A proline set within a helix was the most distinctive residue of this site on the target, an HTH marR-type domain-containing protein from Actinomycetota. The mostly helical surface around it mixed small, nonpolar and charged residues. The binder was a 69-residue minibinder. Nothing was measured: all structures and outcomes came from computational prediction.

Target sequence: MTTDKGWLSDAEQQAWRTHLDVSRLLMYQLERDLQPFGLTNYDYEILVNLSESPERRVRMSELADRTRQSKSRLSHQITRMEKAGLVRRESCESDKRGLFAVLTDQGWETMRGVAPHHVASVRRHFIDLLSPQALEEVQKSLATVAEHLHAVHDR

Starting binder sequence: SSPASKQRLRIFRIVSKFFKEHLEDNTLANHLKFLDNYDLTDEEREIALADYKIYLDFFKRFGPEFFAQ

Computed backbone of the complex, before any changes:
């Protein structure tokens, strides 16, 4: 039963609350699973992003956009990761004010060692709990919302 | 990086080397024999065994390229 005034129905409320609970608990659990490697979820995201980019490098401004972080927060994160030897900054030859984040050999090895464990965590705590049909419905439903949110944030 | 994180990555490097050198014979028995070439604590051997199981599954799904440098 829905209302005509915009308040959430019981079913809508349950779906919304479940989504919030899963989002928060899953991120927490994945962070815990990364702790033995000395990484946060944000650190892992940086490693993956750089490893998939040409020459394993990305402009700092673009990386901030991709990871949905402020430039200031990303800069702080990259400094910590530099200290850990996972990434380094590089000057941009075509833009003297620009900096690249670059994956080091150690960062590459770290990402390779961690990726199978991270995938196993995602499977154990999310993917393997759902049927293939349920996963397909999750993808379709969330894609609709993601498309709307991308449009809102782009304009 | 922390001493614990460096130890964790050292174990990954050992297991990764096993898969690189044993592309067609990466059995558990061979893995355990390979680990005997290293001065590992019992705890480190347990971690290496857990890594082997995860990495073997990953190797079967994605092939040896994952372990190439």
């Amino acid at each position: 039963m829905t209302t005509d005034k915009g308040w959430l129905s019981d079913a809508e409320q349950q779906a919304w609350r479940t989504h919030l609970d899963v989002s928060r608990l899953l991120m927490y659990q994945l962070e815990r699973d990364l702790q033995p490697f000395g990484l946060t979820n944000y650190d892992y995201e940086i490693l993956v992003n750089l490893s998939e980019s040409p020459e394993r490098r990305v402009r700092m401004s673009e990386l901030a956009d991709r990871t949905r972080q402020s430039k200031s927060r990303l800069s702080h994160q990259i400094t910590r990761m530099e200290k850990a030897g996972l990434v380094r900054r590089e000057s941009c030859e075509s833009d003297k004010r620009g900096l690249f984040a670059v994956l080091t050999d150690q960062g590459w090895e770290t990402m390779r060692g961690v990726a199978p464990h991270h995938v196993a965590s995602v499977r154990r705590h999310f993917i393997d709990l759902l049927s293939p049909q349920a996963l397909e419905e999750v993808q379709k439903s969330l894609a609709t919302v993601a498309e709307h949110l991308h449009a809102v944030h782009d304009r | 990086s922390s001493p614990a994180s460096k130890q964790r990555l050292r174990i990954f490097r050992i297991v990764s080397k096993f898969f690189k050198e044993h592309l067609e014979d990466n059995t558990l028995a061979n893995h355990l024999k390979f680990l005997d070439n290293y001065d590992l604590t019992d705890e480190e051997r347990e971690i290496a065994l857990a890594d082997y199981k995860i990495y073997l599954d990953f190797f079967k799904r994605f092939g040896p390229e994952f372990f190439a440098q």

Each variant was made from, and compared with, the best design so far, called the reference. The first reference was the starting binder, which could not be placed reliably on the target.

Introduced into this binder, glutamine in place of Phe67 was a predicted setback for binding. Helix 4 traded an aromatic ring for a polar amide, but neither design had a dependable pose, so contacts could not explain the result.

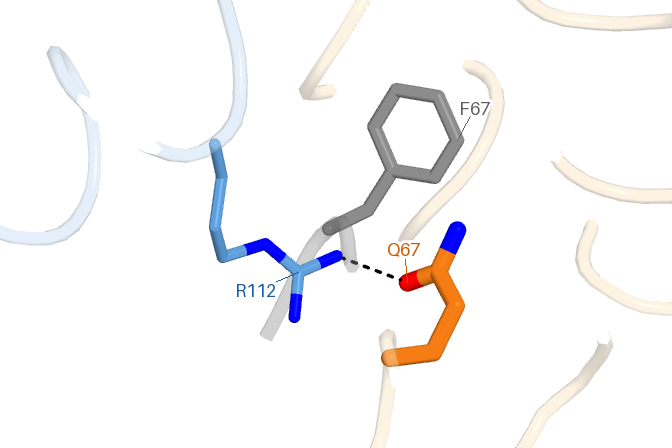
Glutamine in place of Phe67 near target Arg112, with the old binder laid onto the new pose (old side chain gray, new one orange, target residues blue). Each close-up shows one of several predicted models, with close polar atoms joined by dashes; a bond that most other predictions lack is treated as absent in the text.

Tyrosine in place of Arg61 was expected to weaken the complex. The substitution removed a positive charge from binder helix 3, but the pose stayed uncertain, and so did the cause.

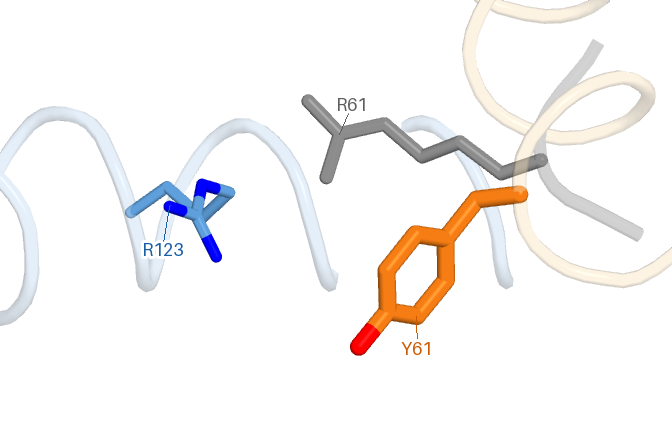
Tyrosine in place of Arg61, shown with target Arg123.

With tryptophan in place of Phe67, the binder was predicted to bind about as tightly as the reference, which was kept. No contacts could be trusted, though the contrast with glutamine suggested that this position preferred a large aromatic side chain.

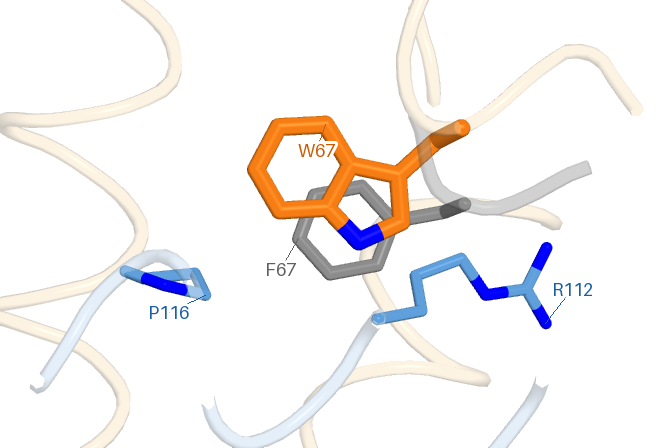
Tryptophan in place of Phe67, with target Arg112 and Pro116.

All told, the variant with threonine in place of Ser1 and histidine in place of Phe12 bound more weakly in the prediction. The first substitution lay in a binder loop and the second in helix 1. Their effects could not be separated, and there was still no settled pose to interpret.

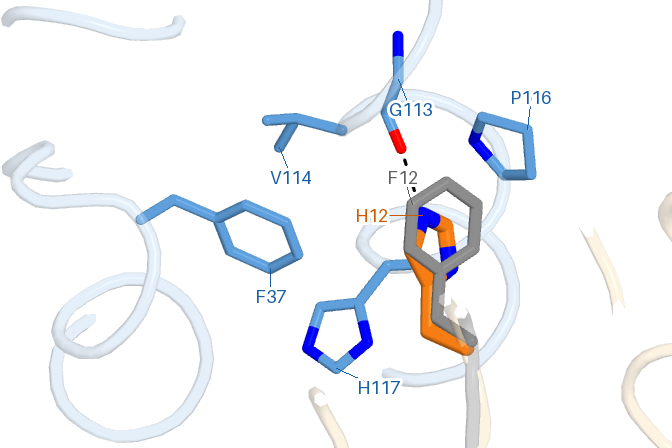
Histidine in place of Phe12, with the old binder laid onto the new pose beside target Phe37, Gly113, Val114, Pro116 and His117.

When isoleucine was introduced in place of Arg13, predicted binding improved greatly. The binder now took a defined pose, in which Ile13 on helix 1 grazed target Glu109. So light a contact hardly explained the gain, especially as arginine might have seemed the natural partner for glutamate. A compact nonpolar side chain may have let the helix seat better. This variant became the reference.

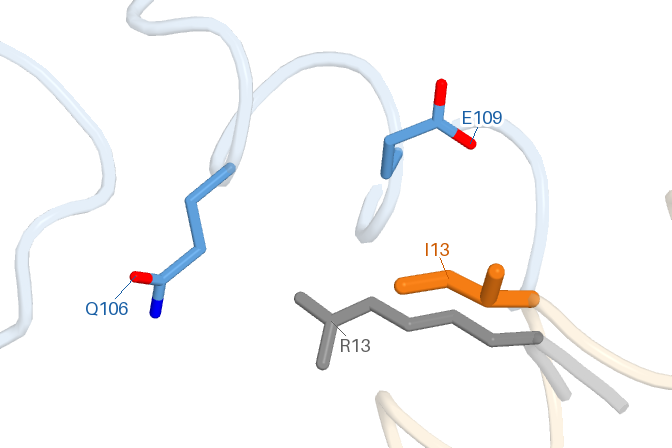
Isoleucine in place of Arg13, with target Gln106 and Glu109.

Modeling suggested that, with valine in place of Phe67, the binder lost much of its affinity. Phe67 had only brushed target Arg112, yet without it the pose became unreliable. The ring may have supported the binder's own fold around helix 4, a job that tryptophan could plausibly do but valine and glutamine could not.

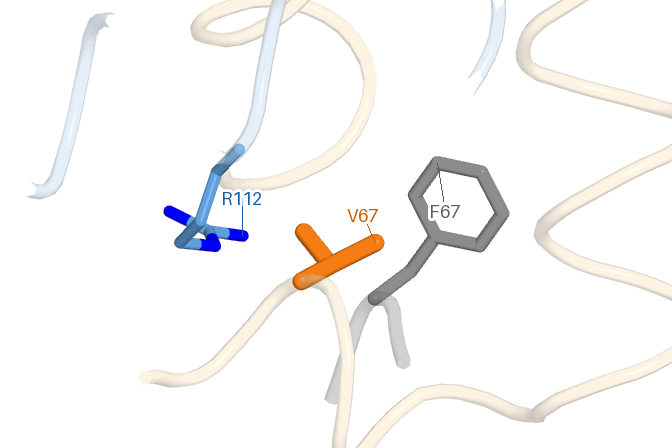
Valine in place of Phe67, with target Arg112.

Introduced into binder helix 3, tyrosine in place of Phe62 was a predicted improvement for binding. The ring still rested against target Val119, and the added hydroxyl formed a hydrogen bond with target Arg123. Binder Ile13 also settled more closely against target Glu109. Tyrosine probably suited a spot where nonpolar surface met a charged group, and it was carried forward.

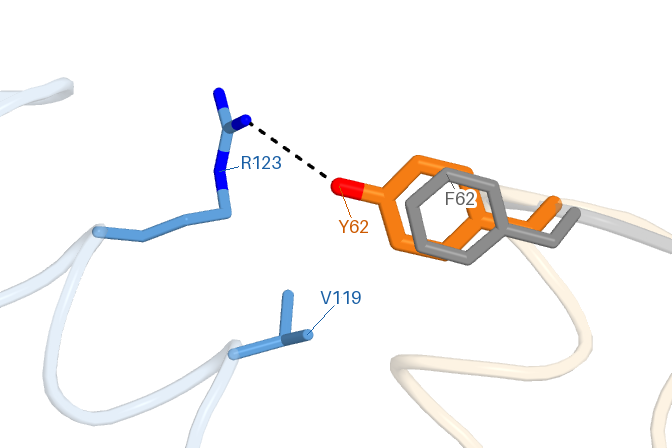
Tyrosine in place of Phe62, with target Val119 and Arg123.

Valine in place of Ser5 was expected to leave the strength of the complex about unchanged. The serine, on binder helix 1, had just reached target Gly38, whereas valine lay against both Phe37 and Gly38. Meanwhile binder Leu9 left target Gln106 and Thr110 for Phe37, so gains and losses may have cancelled. The reference kept serine.

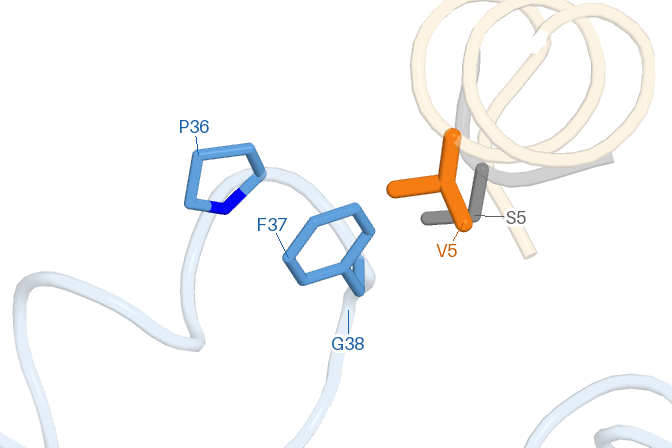
Valine in place of Ser5, with target Pro36, Phe37 and Gly38.

With methionine in place of Arg8, the binder was predicted to bind far less tightly. Both side chains leaned on target Phe37, but further along helix 1, Leu9 lost target Gln106 and Ile13 lost target Glu109. A new salt bridge between binder Arg61 and target Asp128 did not compensate. Arg8 may have helped to position the helix, and it stayed.

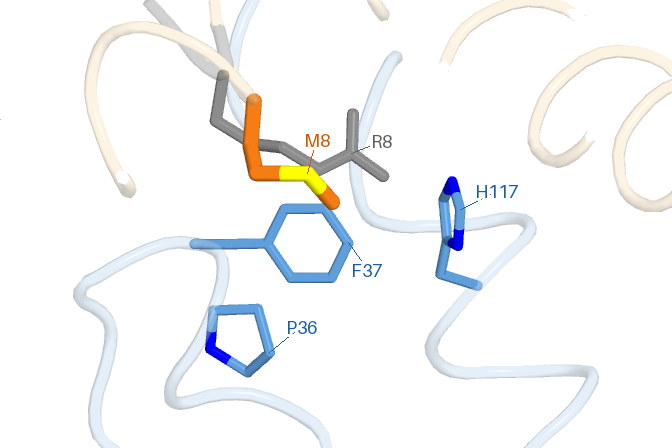
Methionine in place of Arg8, with target Pro36, Phe37 and His117.

All told, the variant with tyrosine in place of Gln69 had much weaker computed binding. At the binder's tail, a hydrogen bond to target Arg112 gave way to packing against target Trp108 and Arg112. Helix 1 again lost its contacts with target Gln106 and Glu109. The added ring was apparently a poor exchange for these interactions.

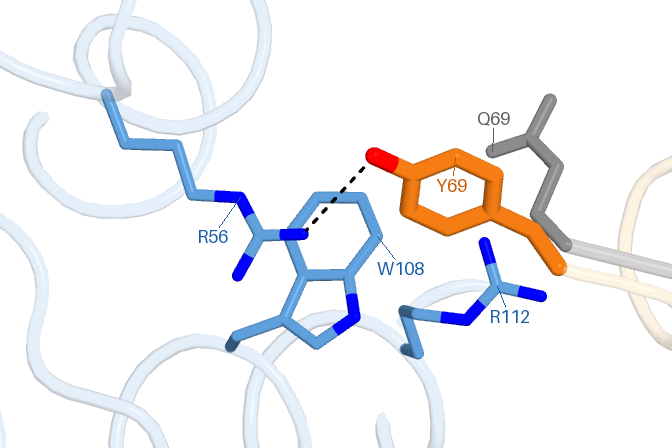
Tyrosine in place of Gln69, with target Arg56, Trp108 and Arg112.

When glutamine in place of Arg61 and aspartate in place of Phe67 were introduced together, predicted binding declined sharply. Binder Arg61 had lain against target Arg123 despite their like charges, but any relief from repulsion went unseen, because the variant had no trustworthy pose. Earlier results made the loss of Phe67 a plausible cause, although neither substitution was isolated here.

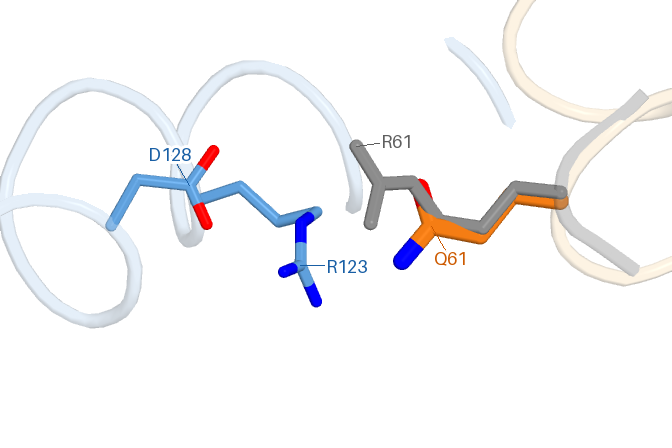
Glutamine in place of Arg61, with the variant laid onto the earlier design's pose near target Arg123 and Asp128.

Modeling suggested that, with glutamine in place of Tyr62, the binder suffered a large loss of affinity. Glutamine kept neither the packing with target Val119 nor the hydrogen bond to target Arg123, and helix 1 lost contacts with target Gln106, Glu109 and Thr110. Taken with phenylalanine and tyrosine, this implied that a polar group helped here only when carried on a ring.

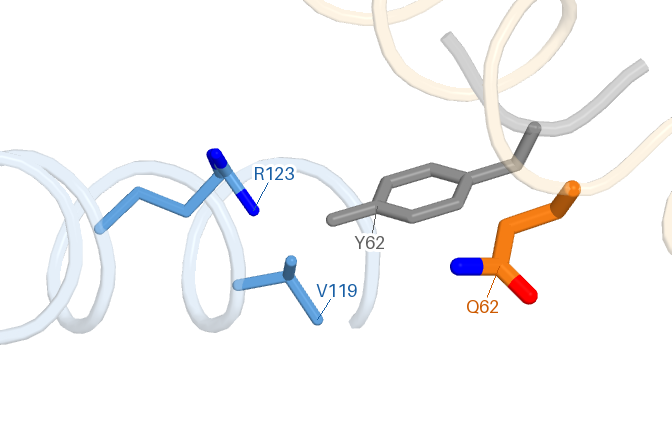
Glutamine in place of Tyr62, with target Val119 and Arg123.

Introduced as a pair, phenylalanine in place of Leu9 and glutamine in place of Phe58 were a major predicted setback. Leu9 on binder helix 1 had met target Gln106 and Thr110, while Phe58 on helix 3 had covered target Pro116 and Val119. The variant could not be placed with confidence. Crowding at the first position, lost nonpolar cover at the second, or both could have been responsible.

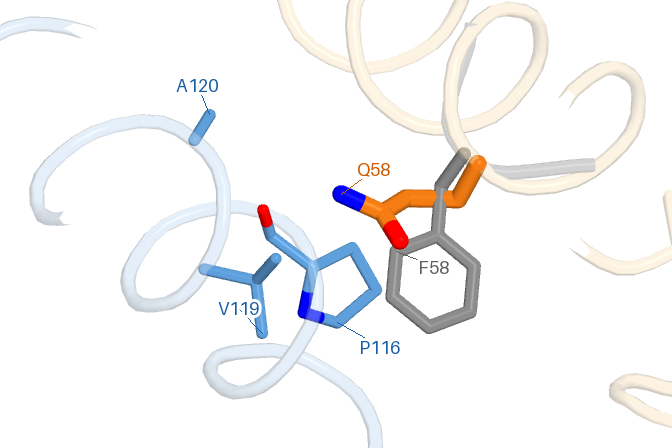
Glutamine in place of Phe58, with the variant laid onto the earlier design's pose near target Pro116, Val119 and Ala120.

Threonine in place of Phe66 was expected to weaken the complex greatly. From binder helix 4, the phenylalanine had spanned target Arg112, Ala115 and Pro116, and its backbone had hydrogen-bonded to that arginine. With threonine, no clear pose remained. A short, branched, polar side chain probably could not cover the patch, and may also have unsettled the helix.

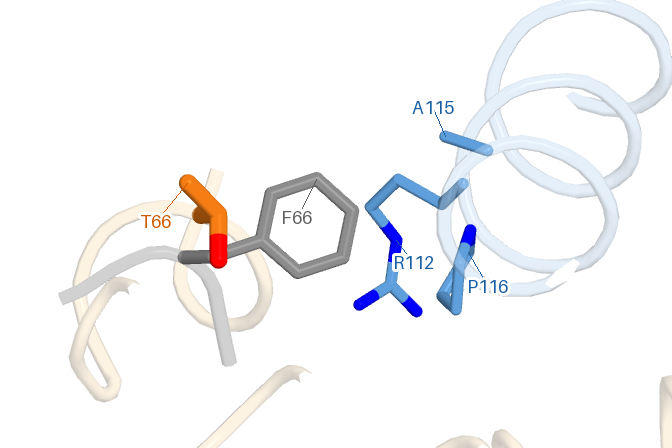
Threonine in place of Phe66, with target Arg112, Ala115 and Pro116.

With alanine in place of Phe12 and tyrosine in place of Phe66, the binder was predicted to bind more tightly. Phe12 had pressed against target Phe37, Thr110, Gly113 and Val114, whereas alanine only skimmed Phe37, Gly113 and His117. Tyr66 kept the old ring's contacts and added a hydrogen bond to the backbone of target Arg112. Binder Ser5 gained one to the backbone of target Pro36, while Leu9 lost target Gln106. Less bulk on helix 1 or the new hydrogen bonds may have helped, but neither substitution could be credited alone. Both entered the reference.

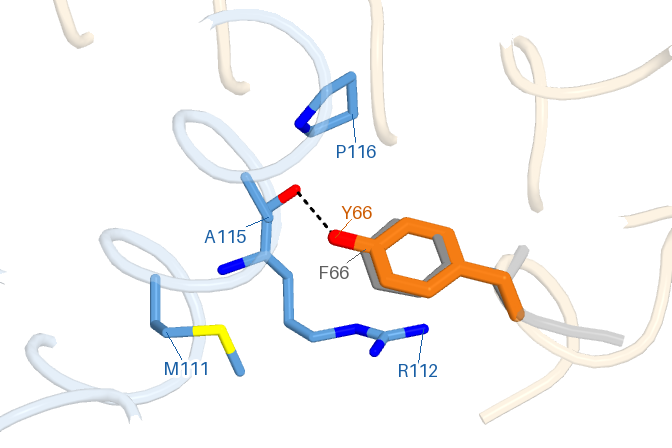
Tyrosine in place of Phe66, with target Met111, Arg112, Ala115 and Pro116.

All told, the variant with phenylalanine in place of both Tyr55 and Tyr66 bound more strongly in the prediction and became the reference. On binder helix 3, Phe55 stayed against target Gly113 and Pro116, but lost the hydrogen bond to the Gly113 backbone and the contact with His117. Phe66 gave up its hydrogen bonds to target Arg112 and extended its packing to target Met111. Binder Ala12 closed onto target Gly113, and Ser16 gained packing and a hydrogen bond with target Arg112, while Gln69 stopped packing against that arginine. Burying a hydroxyl can cost more than its hydrogen bond repays, which may have applied at either position.

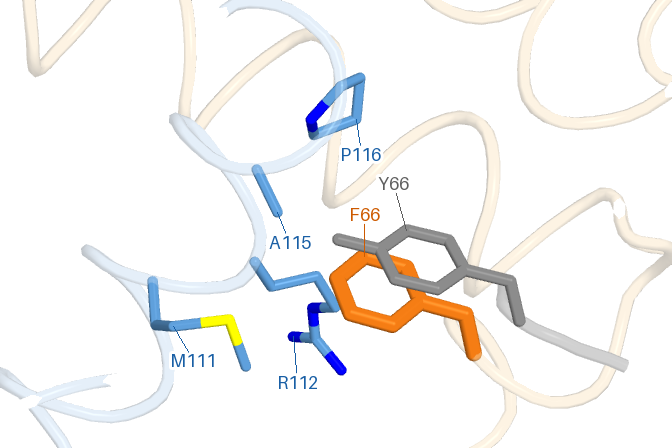
Phenylalanine in place of Tyr66, with target Met111, Arg112, Ala115 and Pro116.

Modeling suggested that, with tryptophan in place of Phe66 and arginine in place of Gln69, the binder roughly retained its affinity. Trp66 covered target Arg112, Ala115 and Pro116 and made a backbone hydrogen bond to Arg112, but no longer reached Met111. Arg69 stayed against target Trp108 without the tail's hydrogen bond to Arg112. That target arginine also lost its contacts with binder Ser16 and the nearby like charge of binder Lys20. These changes may have balanced, and the reference stood.

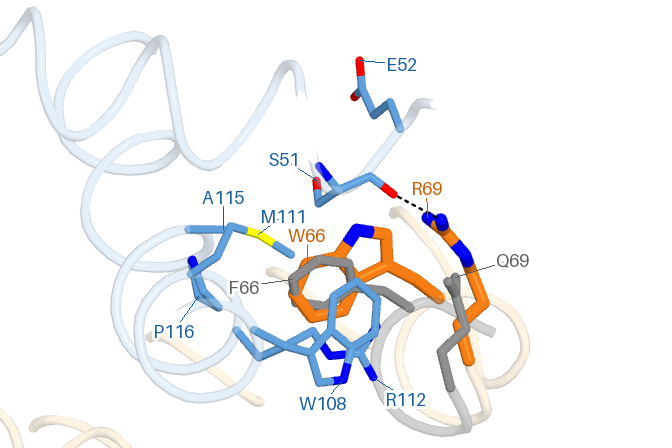
Tryptophan in place of Phe66 and arginine in place of Gln69, with target residues including Trp108, Met111, Arg112, Ala115 and Pro116.

The best design overall carried isoleucine in place of Arg13, tyrosine in place of Phe62, alanine in place of Phe12 and phenylalanine in place of Tyr55. It ranked far above the start and had a confidently predicted interface.

Final binder sequence: SSPASKQRLRIAIIVSKFFKEHLEDNTLANHLKFLDNYDLTDEEREIALADYKIFLDFFKRYGPEFFAQ

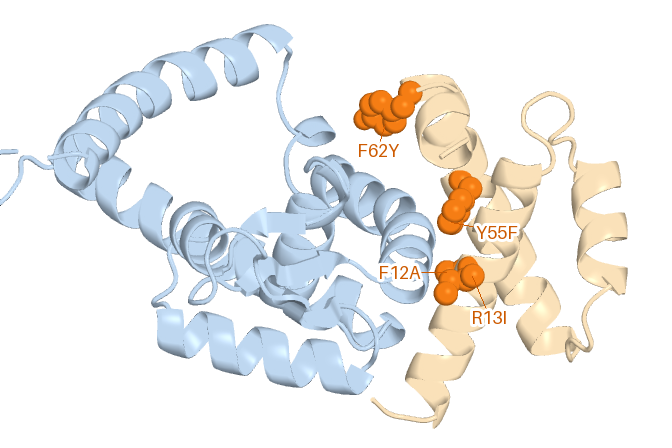
The whole final complex, with the target pale blue, the binder pale orange and the side chains that differ from the start as orange spheres.

The predictions favored a binder that laid aromatic rings around target Pro116: Phe55 toward Gly113, Phe58 toward Val119, and Phe66 toward Met111, Arg112 and Ala115. Position 66 also accepted tyrosine or tryptophan, each alongside another substitution. Binder position 62 did best with tyrosine against target Val119, although its hydrogen bond to Arg123 was absent from the final complex, and position 67 preferred a large ring despite modest target contact. On helix 1, the favored set was Arg8, Leu9, Ala12 and Ile13, facing target Phe37, Thr110, Gly113 and Glu109 respectively. Hydrogen bonds from binder Ser16 and the Gln69 backbone to target Arg112, and from binder Asp51 to target His117, supplied the polar contacts. The predictions disfavored trading the binder's rings at 62, 66 or 67 for smaller, nonaromatic side chains, as well as arginine at 13, methionine at 8 and tyrosine at 61 or 69.